# An antibody Fv against an anti-sigma factor antagonist

Let's begin with the surface our antibody covers on its target, an anti-sigma factor antagonist from Actinomycetota. It takes in a loop with two neighbouring aspartates, a strand presenting a glutamine, and helices that mix polar and hydrophobic side chains.

Here is the target: MPLTTTSTSTADSVVITLVGDLDAAGAPILADDVERALQRDVKRLVLDLNELNYLSSAGLRQLVYAQQKMNDDVQIVLVGANTRVAQTIRLVGFDQSVVMTDQLPE

And here is the starting design: VH: QVQLVQSGAEVKKPGASVKVSCKASGYTFTGRYINWMRQAPGQGLEWMGWIFPANGETKYADKFQGRVTFTLDTSISTAYMELSRLRSDDTAVYYCARSAAPTPAFAYWGQGTLVTVSS VL: DVVMTQSPLSLPVTLGQPASISCRSSQSVQDFLGINYLHWYLQKPGQSPQLLIYKASSRASGVPDRFSGSGSGTDFTLKISRVEAEDVGVYYCMQNLQLPATFGQGTKLEIK

Predicted structure:
């Protein structure tokens, strides 16, 4: 399923909702959304993964690159990853660089 | 404007416990990890573990497992580190530091709390 | 635990001259995606540590561009292109690929 995204903003956060598959085709889509979020000098980037079905190695690389582009205190929050997506993130240790949770932060 | 302000210096006898506070301001307390490090006089830094205020989850370094406890009072945006069964080699400056992730770089540090353990 | 070894441990430098500090890890601190979980801190006299460089080469907010980091895997270098008086203190490398996070023993930079 092709990746589709929507973005919303809060006081110091951007929330990007991901629907479908984050793979090689979806990676550029997410890259564009992240670049726009960085223009706003946010403290937190929230990725709502509740409707994300699949995460490939290319998709995971894009999440890592997003984190690398941010200054040292900008937080990435991954919300609602399914069991297999979460396992993929944990297997490579990226869970140590982000917050993983089931609830959207306020 | 992010600040971590720690409690004052403590002098303890071997076998006692110490509880160091770390009061946070300038950000949403529940949104970030609080890490604890220590530095013995003239020595380097040693990571002790972290607590996540949103859910109270803790991780302790194996060296301190069973002697250290991290707790919170979220109503006053404060984290606590309690170290029990103190020994003279626990004499150190104890630091709290904020991090965005479980294994992070530490951009914001408290001012440090000297704990001296002597007979 | 991953052992971090710094050299030199003492670094006297003339004002305006370059300085270089080495950090070596007992095992790779690079993940399979190529990210180096290696960070540099400065502890100025009487102060808490402050972050200088994260992920081997990225400068923390407010850190002057005379500071730079390089390296990968097990060998890392912090460079100061022109040492200023405010750069005095103890420099630490730290890895956080694996818990516990571990620090090097420190390099004391002094003006001679």

Every structure and binding outcome you will meet is a computed prediction, not a measurement. Antibody residues carry HC or LC, for heavy or light chain, and unprefixed residues are the target's. Numbering runs sequentially along each chain.

## 1. HC F52L

We start in CDR-H2 with HC F52L, which ranks worse than the starting design. HC Phe52 rests against the target's Val99, while the leucine candidate has no reliable predicted pose. Perhaps the broad ring covers that valine better than a branched side chain can.

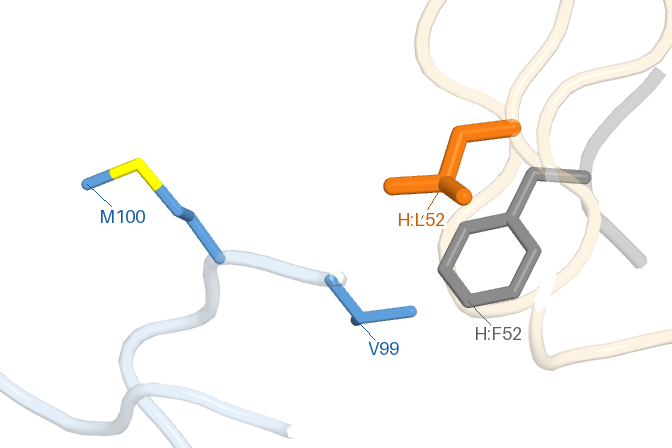
HC F52L near target Val99 and Met100, with the old side chain gray, the new one orange and target residues blue. Dashes in these pictures mark polar contacts in a single prediction; the description keeps to bonds found in a majority of the models.

## 2. HC G31S

HC G31S, in CDR-H1, also ranks worse. HC Gly31 hydrogen-bonds to Gln75 through its backbone, which serine could do too. But this candidate cannot be placed with confidence, so the contacts offer no explanation.

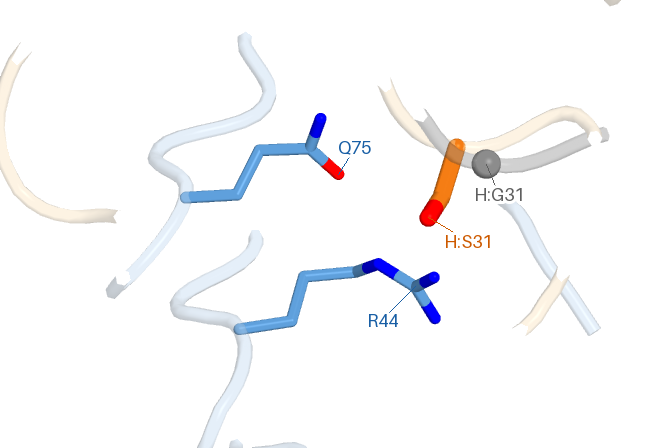
HC G31S laid onto the earlier design's pose, with target Arg44 and Gln75.

## 3. HC P102H

Moving to CDR-H3, HC P102H ranks worse, so we still hold the starting design. HC Pro102 lies against Gln96, and with histidine the pose becomes uncertain. Proline restricts the backbone and may help shape this loop.

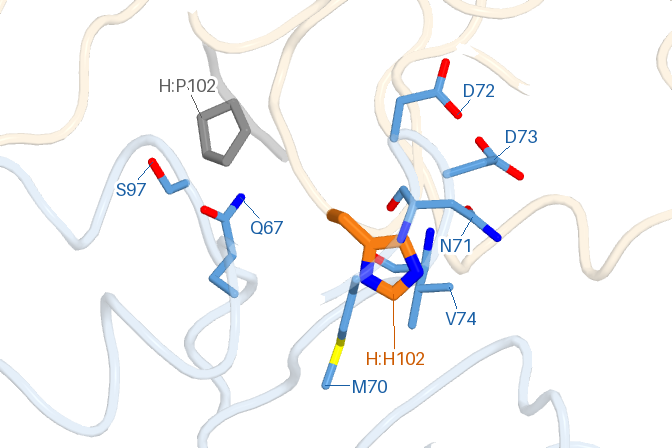
HC P102H on the earlier design's pose, with target residues including Gln67, Asp72 and Ser97.

## 4. HC P104T

Two positions along, HC P104T ranks better and becomes the best design so far. HC Pro104 has no steady target contact, whereas threonine packs against Asp72.

Its neighbours gain too: HC Ala100 meets Asp73, HC Thr103 hydrogen-bonds to Ser97, and the HC Ala105 backbone bonds to Asp72, although LC Lys55 loses its bond to Gln67. Removing this proline plausibly lets the loop settle against the aspartates.

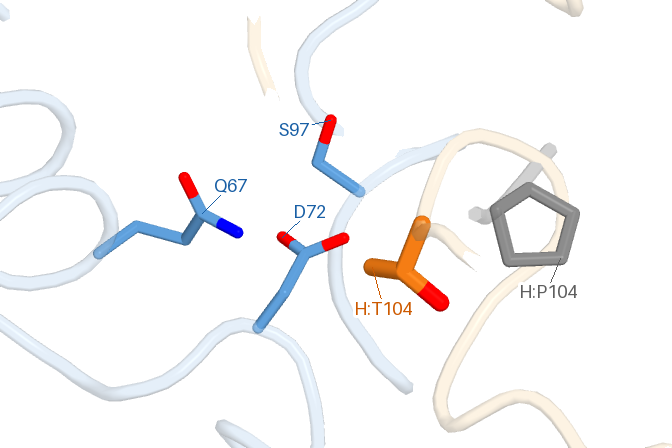
HC P104T with target Gln67, Asp72 and Ser97.

## 5. HC G31S/R32Y

The pair HC G31S/R32Y ranks about level with the best design so far and is not kept. HC Ser31 retains the backbone bond to Gln75 and adds a hydrogen bond to Arg44.

HC Arg32, though near the like charge of Arg44, bonds to the Lys43 and Asp73 backbones and both bonds to and packs against Gln75. Tyrosine keeps only the Asp73 bond. Gains and losses may cancel.

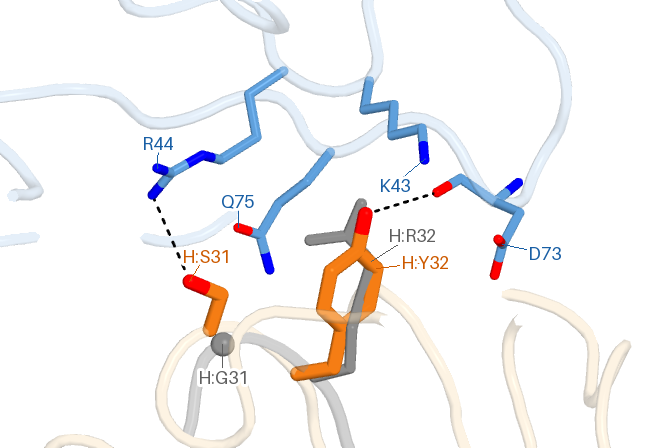
HC G31S/R32Y with target Lys43, Arg44, Asp73 and Gln75.

## 6. HC G31S

Now HC G31S returns alone, on top of HC P104T. It ranks better, and we keep it. Serine makes the same backbone bond to Gln75 as glycine, so the contacts don't explain the gain.

Notice that this replacement ranks worse in the starting design: its effect depends on context. The result also suggests that the tyrosine holds candidate 5 back.

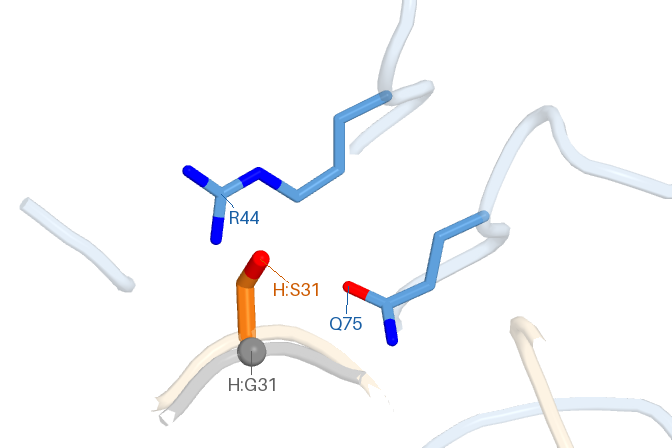
HC G31S beside target Arg44 and Gln75.

## 7. HC R32L

With HC R32L, the design ranks far worse, and no dependable pose emerges. Leucine's side chain cannot donate the hydrogen bonds that arginine makes to Lys43, Asp73 and Gln75, which probably matters more than escaping the charge of Arg44.

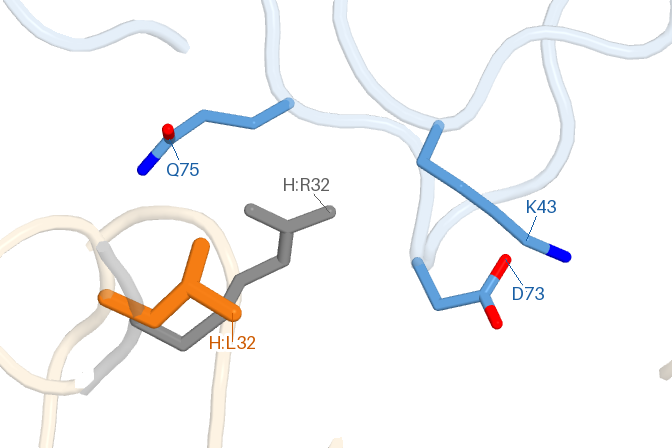
HC R32L with target Lys43, Asp73 and Gln75.

## 8. HC R98L/A107G

At the base of CDR-H3, HC R98L/A107G ranks worse. HC Arg98 forms a salt bridge with Asp73, and HC Ala107 packs against that same aspartate. Neither new residue holds a steady contact.

HC Arg32 also stops packing against Gln75, and HC Ala100 against Asp73. Losing the contacts around Asp73 is a likely cause, though we cannot separate the two replacements.

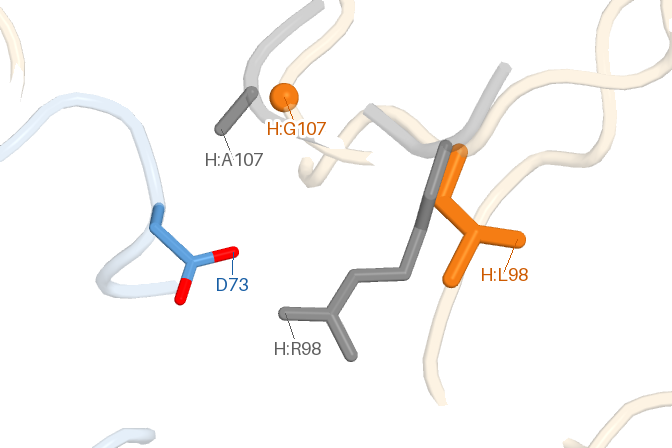
HC R98L/A107G with target Asp73.

## 9. LC H39R

Over in CDR-L1, LC H39R leaves the ranking essentially unchanged and is set aside. Histidine only grazes Asp72. Arginine forms a salt bridge with it, and LC Lys55 gains bonds to the Gln67 and Gln68 backbones. The cost of stripping water from charged groups may offset these additions.

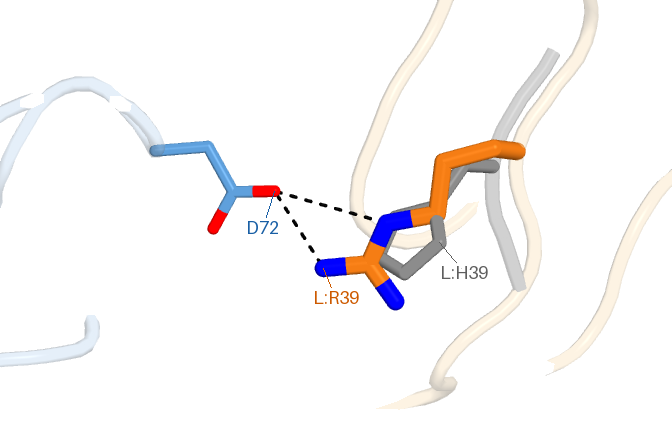
LC H39R with target Asp72.

## 10. LC F32L

In the same loop, LC F32L ranks better and is carried forward. LC Phe32 contacts Leu60 and Val92 at the start, but has no steady partner by this stage. Leucine brushes Leu91 and Val92. The smaller side chain may suit this hydrophobic patch, though such light contact is thin evidence.

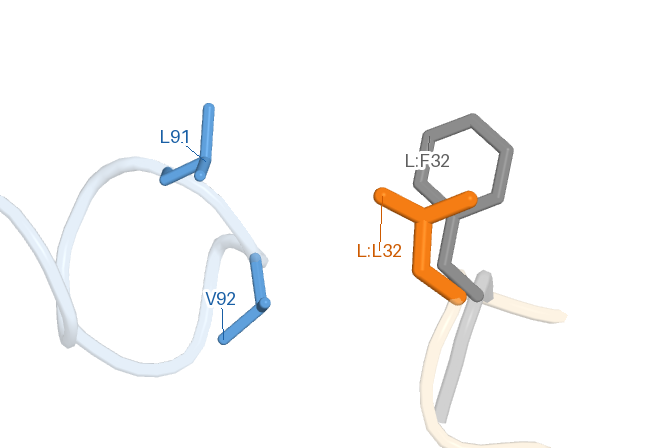
LC F32L with target Leu91 and Val92.

## 11. HC A105S/LC Y37K

Changing both chains, HC A105S/LC Y37K ranks better, giving a new best design so far. HC Ser105 keeps the backbone bond to Asp72 and adds one through its hydroxyl. LC Lys37 bonds to Ser97, just as tyrosine does.

Elsewhere, LC Leu32 settles against Val92, and HC Thr103 loses its Ser97 bond. The extra bond to Asp72 is an attractive explanation, but neither replacement is tested alone.

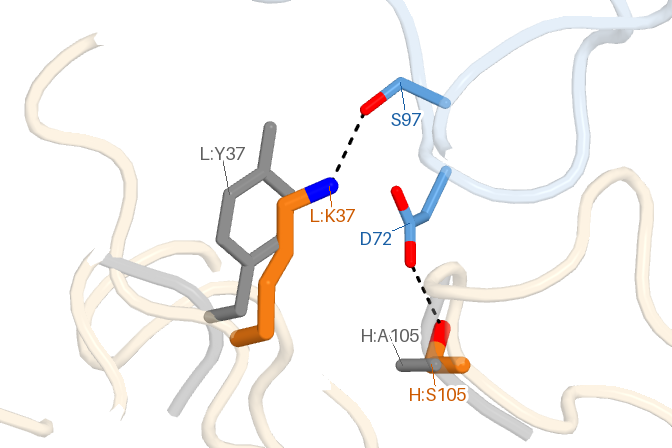
HC A105S/LC Y37K with target Asp72 and Ser97.

## 12. HC Y108F

HC Y108F, at the end of CDR-H3, ranks about the same, so tyrosine stays. Either ring lies against Asp73, suggesting that the hydroxyl contributes little.

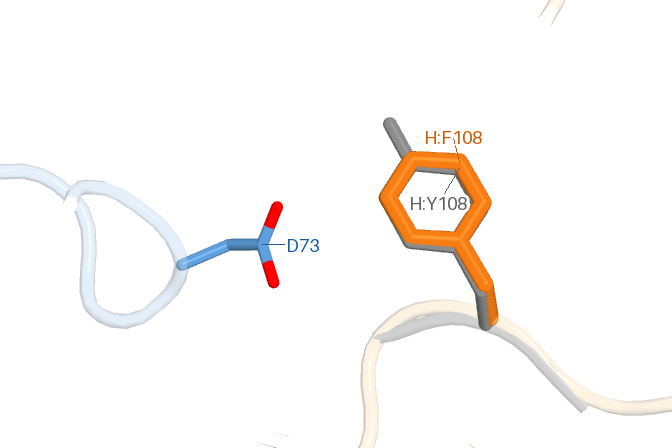
HC Y108F with target Asp73.

## 13. HC A100Q

Next comes HC A100Q in CDR-H3, and it ranks far worse. Alanine fits against Asp73 and Gln75, with a backbone bond to the latter. Glutamine keeps the Gln75 contacts and trades the Asp73 packing for bonds to the Asp72 and Asp73 backbones.

But consider the neighbours. HC Arg32 loses its bond to Asp73, HC Thr104 its packing against Asp72, and HC Ala107 its packing against Asp73. The longer side chain seems to disturb a close fit.

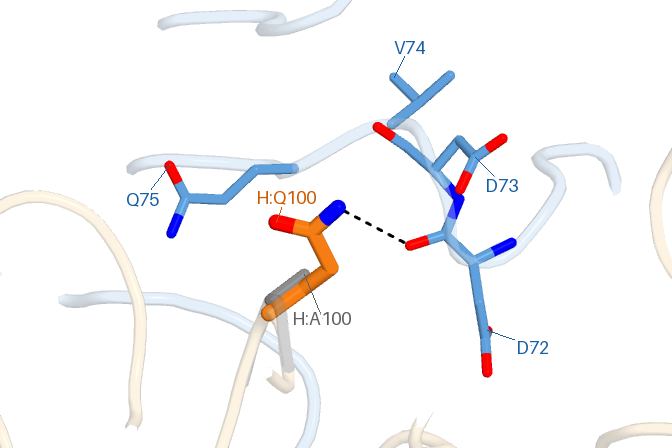
HC A100Q with target Asp72, Asp73, Val74 and Gln75.

## 14. LC K55R

In CDR-L2, LC K55R roughly ties with the best design so far, and lysine stays. It skims Gln67, Gln68, Met70 and Asp72, while arginine bonds to the Gln68 and Met70 backbones and forms a salt bridge with Asp72. Again, pairing a charge with Asp72 brings no clear predicted benefit.

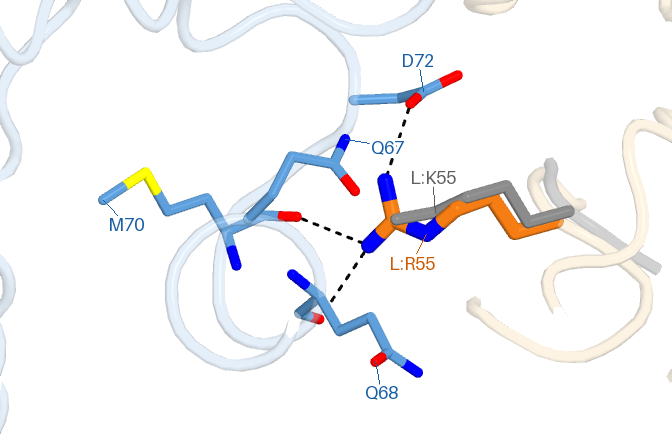
LC K55R with target Gln67, Gln68, Met70 and Asp72.

## 15. HC R32S/LC K55N

The combination HC R32S/LC K55N ranks far worse. In place of arginine's hydrogen bonds, HC Ser32 only just reaches Gln75. LC Asn55 retains only a faint contact with Asp72.

HC Arg98 exchanges its Asp73 salt bridge for a bond to that residue's backbone. New bonds from HC Ser31 to Gln75 and HC Tyr108 to Asp73 evidently don't compensate. Candidate 7 makes the loss of HC Arg32 our main suspect, but the LC replacement may contribute.

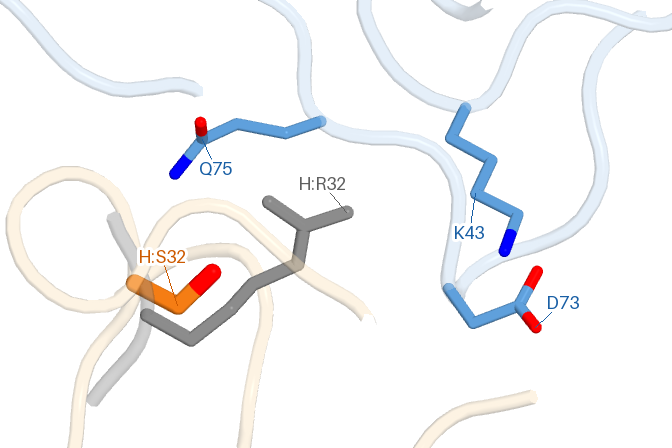
HC R32S with target Lys43, Asp73 and Gln75.

## 16. HC P102N

Back in CDR-H3, HC P102N ranks far worse. Proline packs against Gln96, whereas asparagine, like histidine, leaves the complex without a trustworthy pose. Both results fit a structural role for this proline.

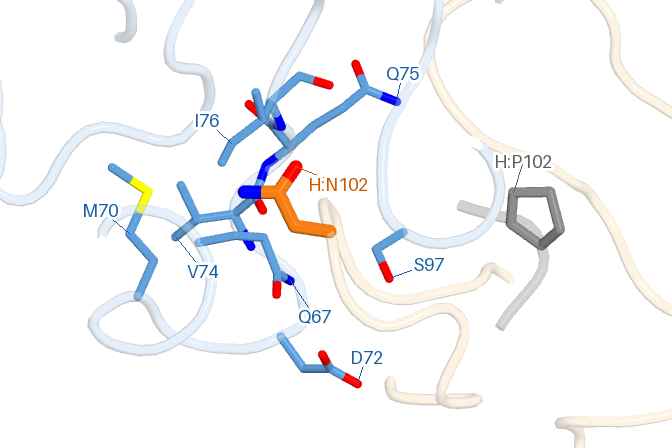
HC P102N on the earlier design's pose, with target residues including Asp72, Gln75 and Ser97.

## What this target wants

The best design overall is candidate 11, which ranks far better than the start and has a confidently predicted interface. It carries HC G31S/P104T/A105S and LC F32L/Y37K.

Here is its sequence: VH: QVQLVQSGAEVKKPGASVKVSCKASGYTFTSRYINWMRQAPGQGLEWMGWIFPANGETKYADKFQGRVTFTLDTSISTAYMELSRLRSDDTAVYYCARSAAPTTSFAYWGQGTLVTVSS VL: DVVMTQSPLSLPVTLGQPASISCRSSQSVQDLLGINKLHWYLQKPGQSPQLLIYKASSRASGVPDRFSGSGSGTDFTLKISRVEAEDVGVYYCMQNLQLPATFGQGTKLEIK

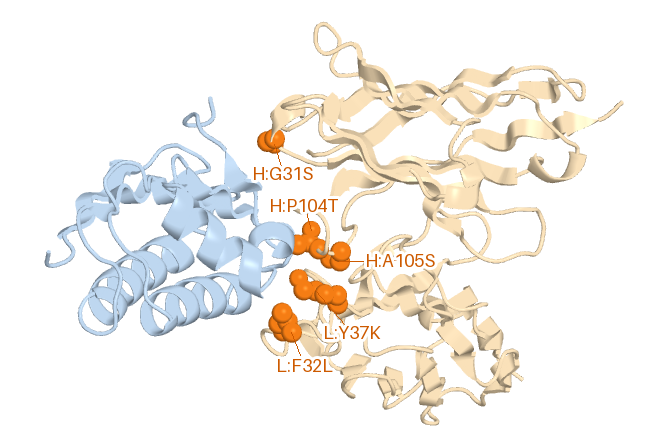
The whole final complex, target pale blue and binder pale orange, with side chains that differ from the start as orange spheres.

So what do the predictions favor? At the centre, they favor a close fit around Asp72, Asp73 and Gln75. That means arginine at HC 32 for hydrogen bonds, arginine at HC 98 for the salt bridge, small alanines at HC 100 and 107, and an aromatic ring at HC 108. Threonine suits HC 104, and in its presence serine suits HC 31.

Around that centre, they favor HC Pro102 and HC Thr103 against Gln96, HC Phe52 against Val99, and LC Leu32 against Val92. HC Ser105 and LC Lys37 are favored as a pair, bonding to Asp72 and Ser97.

Extra salt bridges to Asp72 earn no clear advantage. The predictions argue against enlarging HC Ala100 or giving up HC Arg32 or HC Pro102, and they suggest judging any new hydrogen bond by the neighbouring contacts it costs.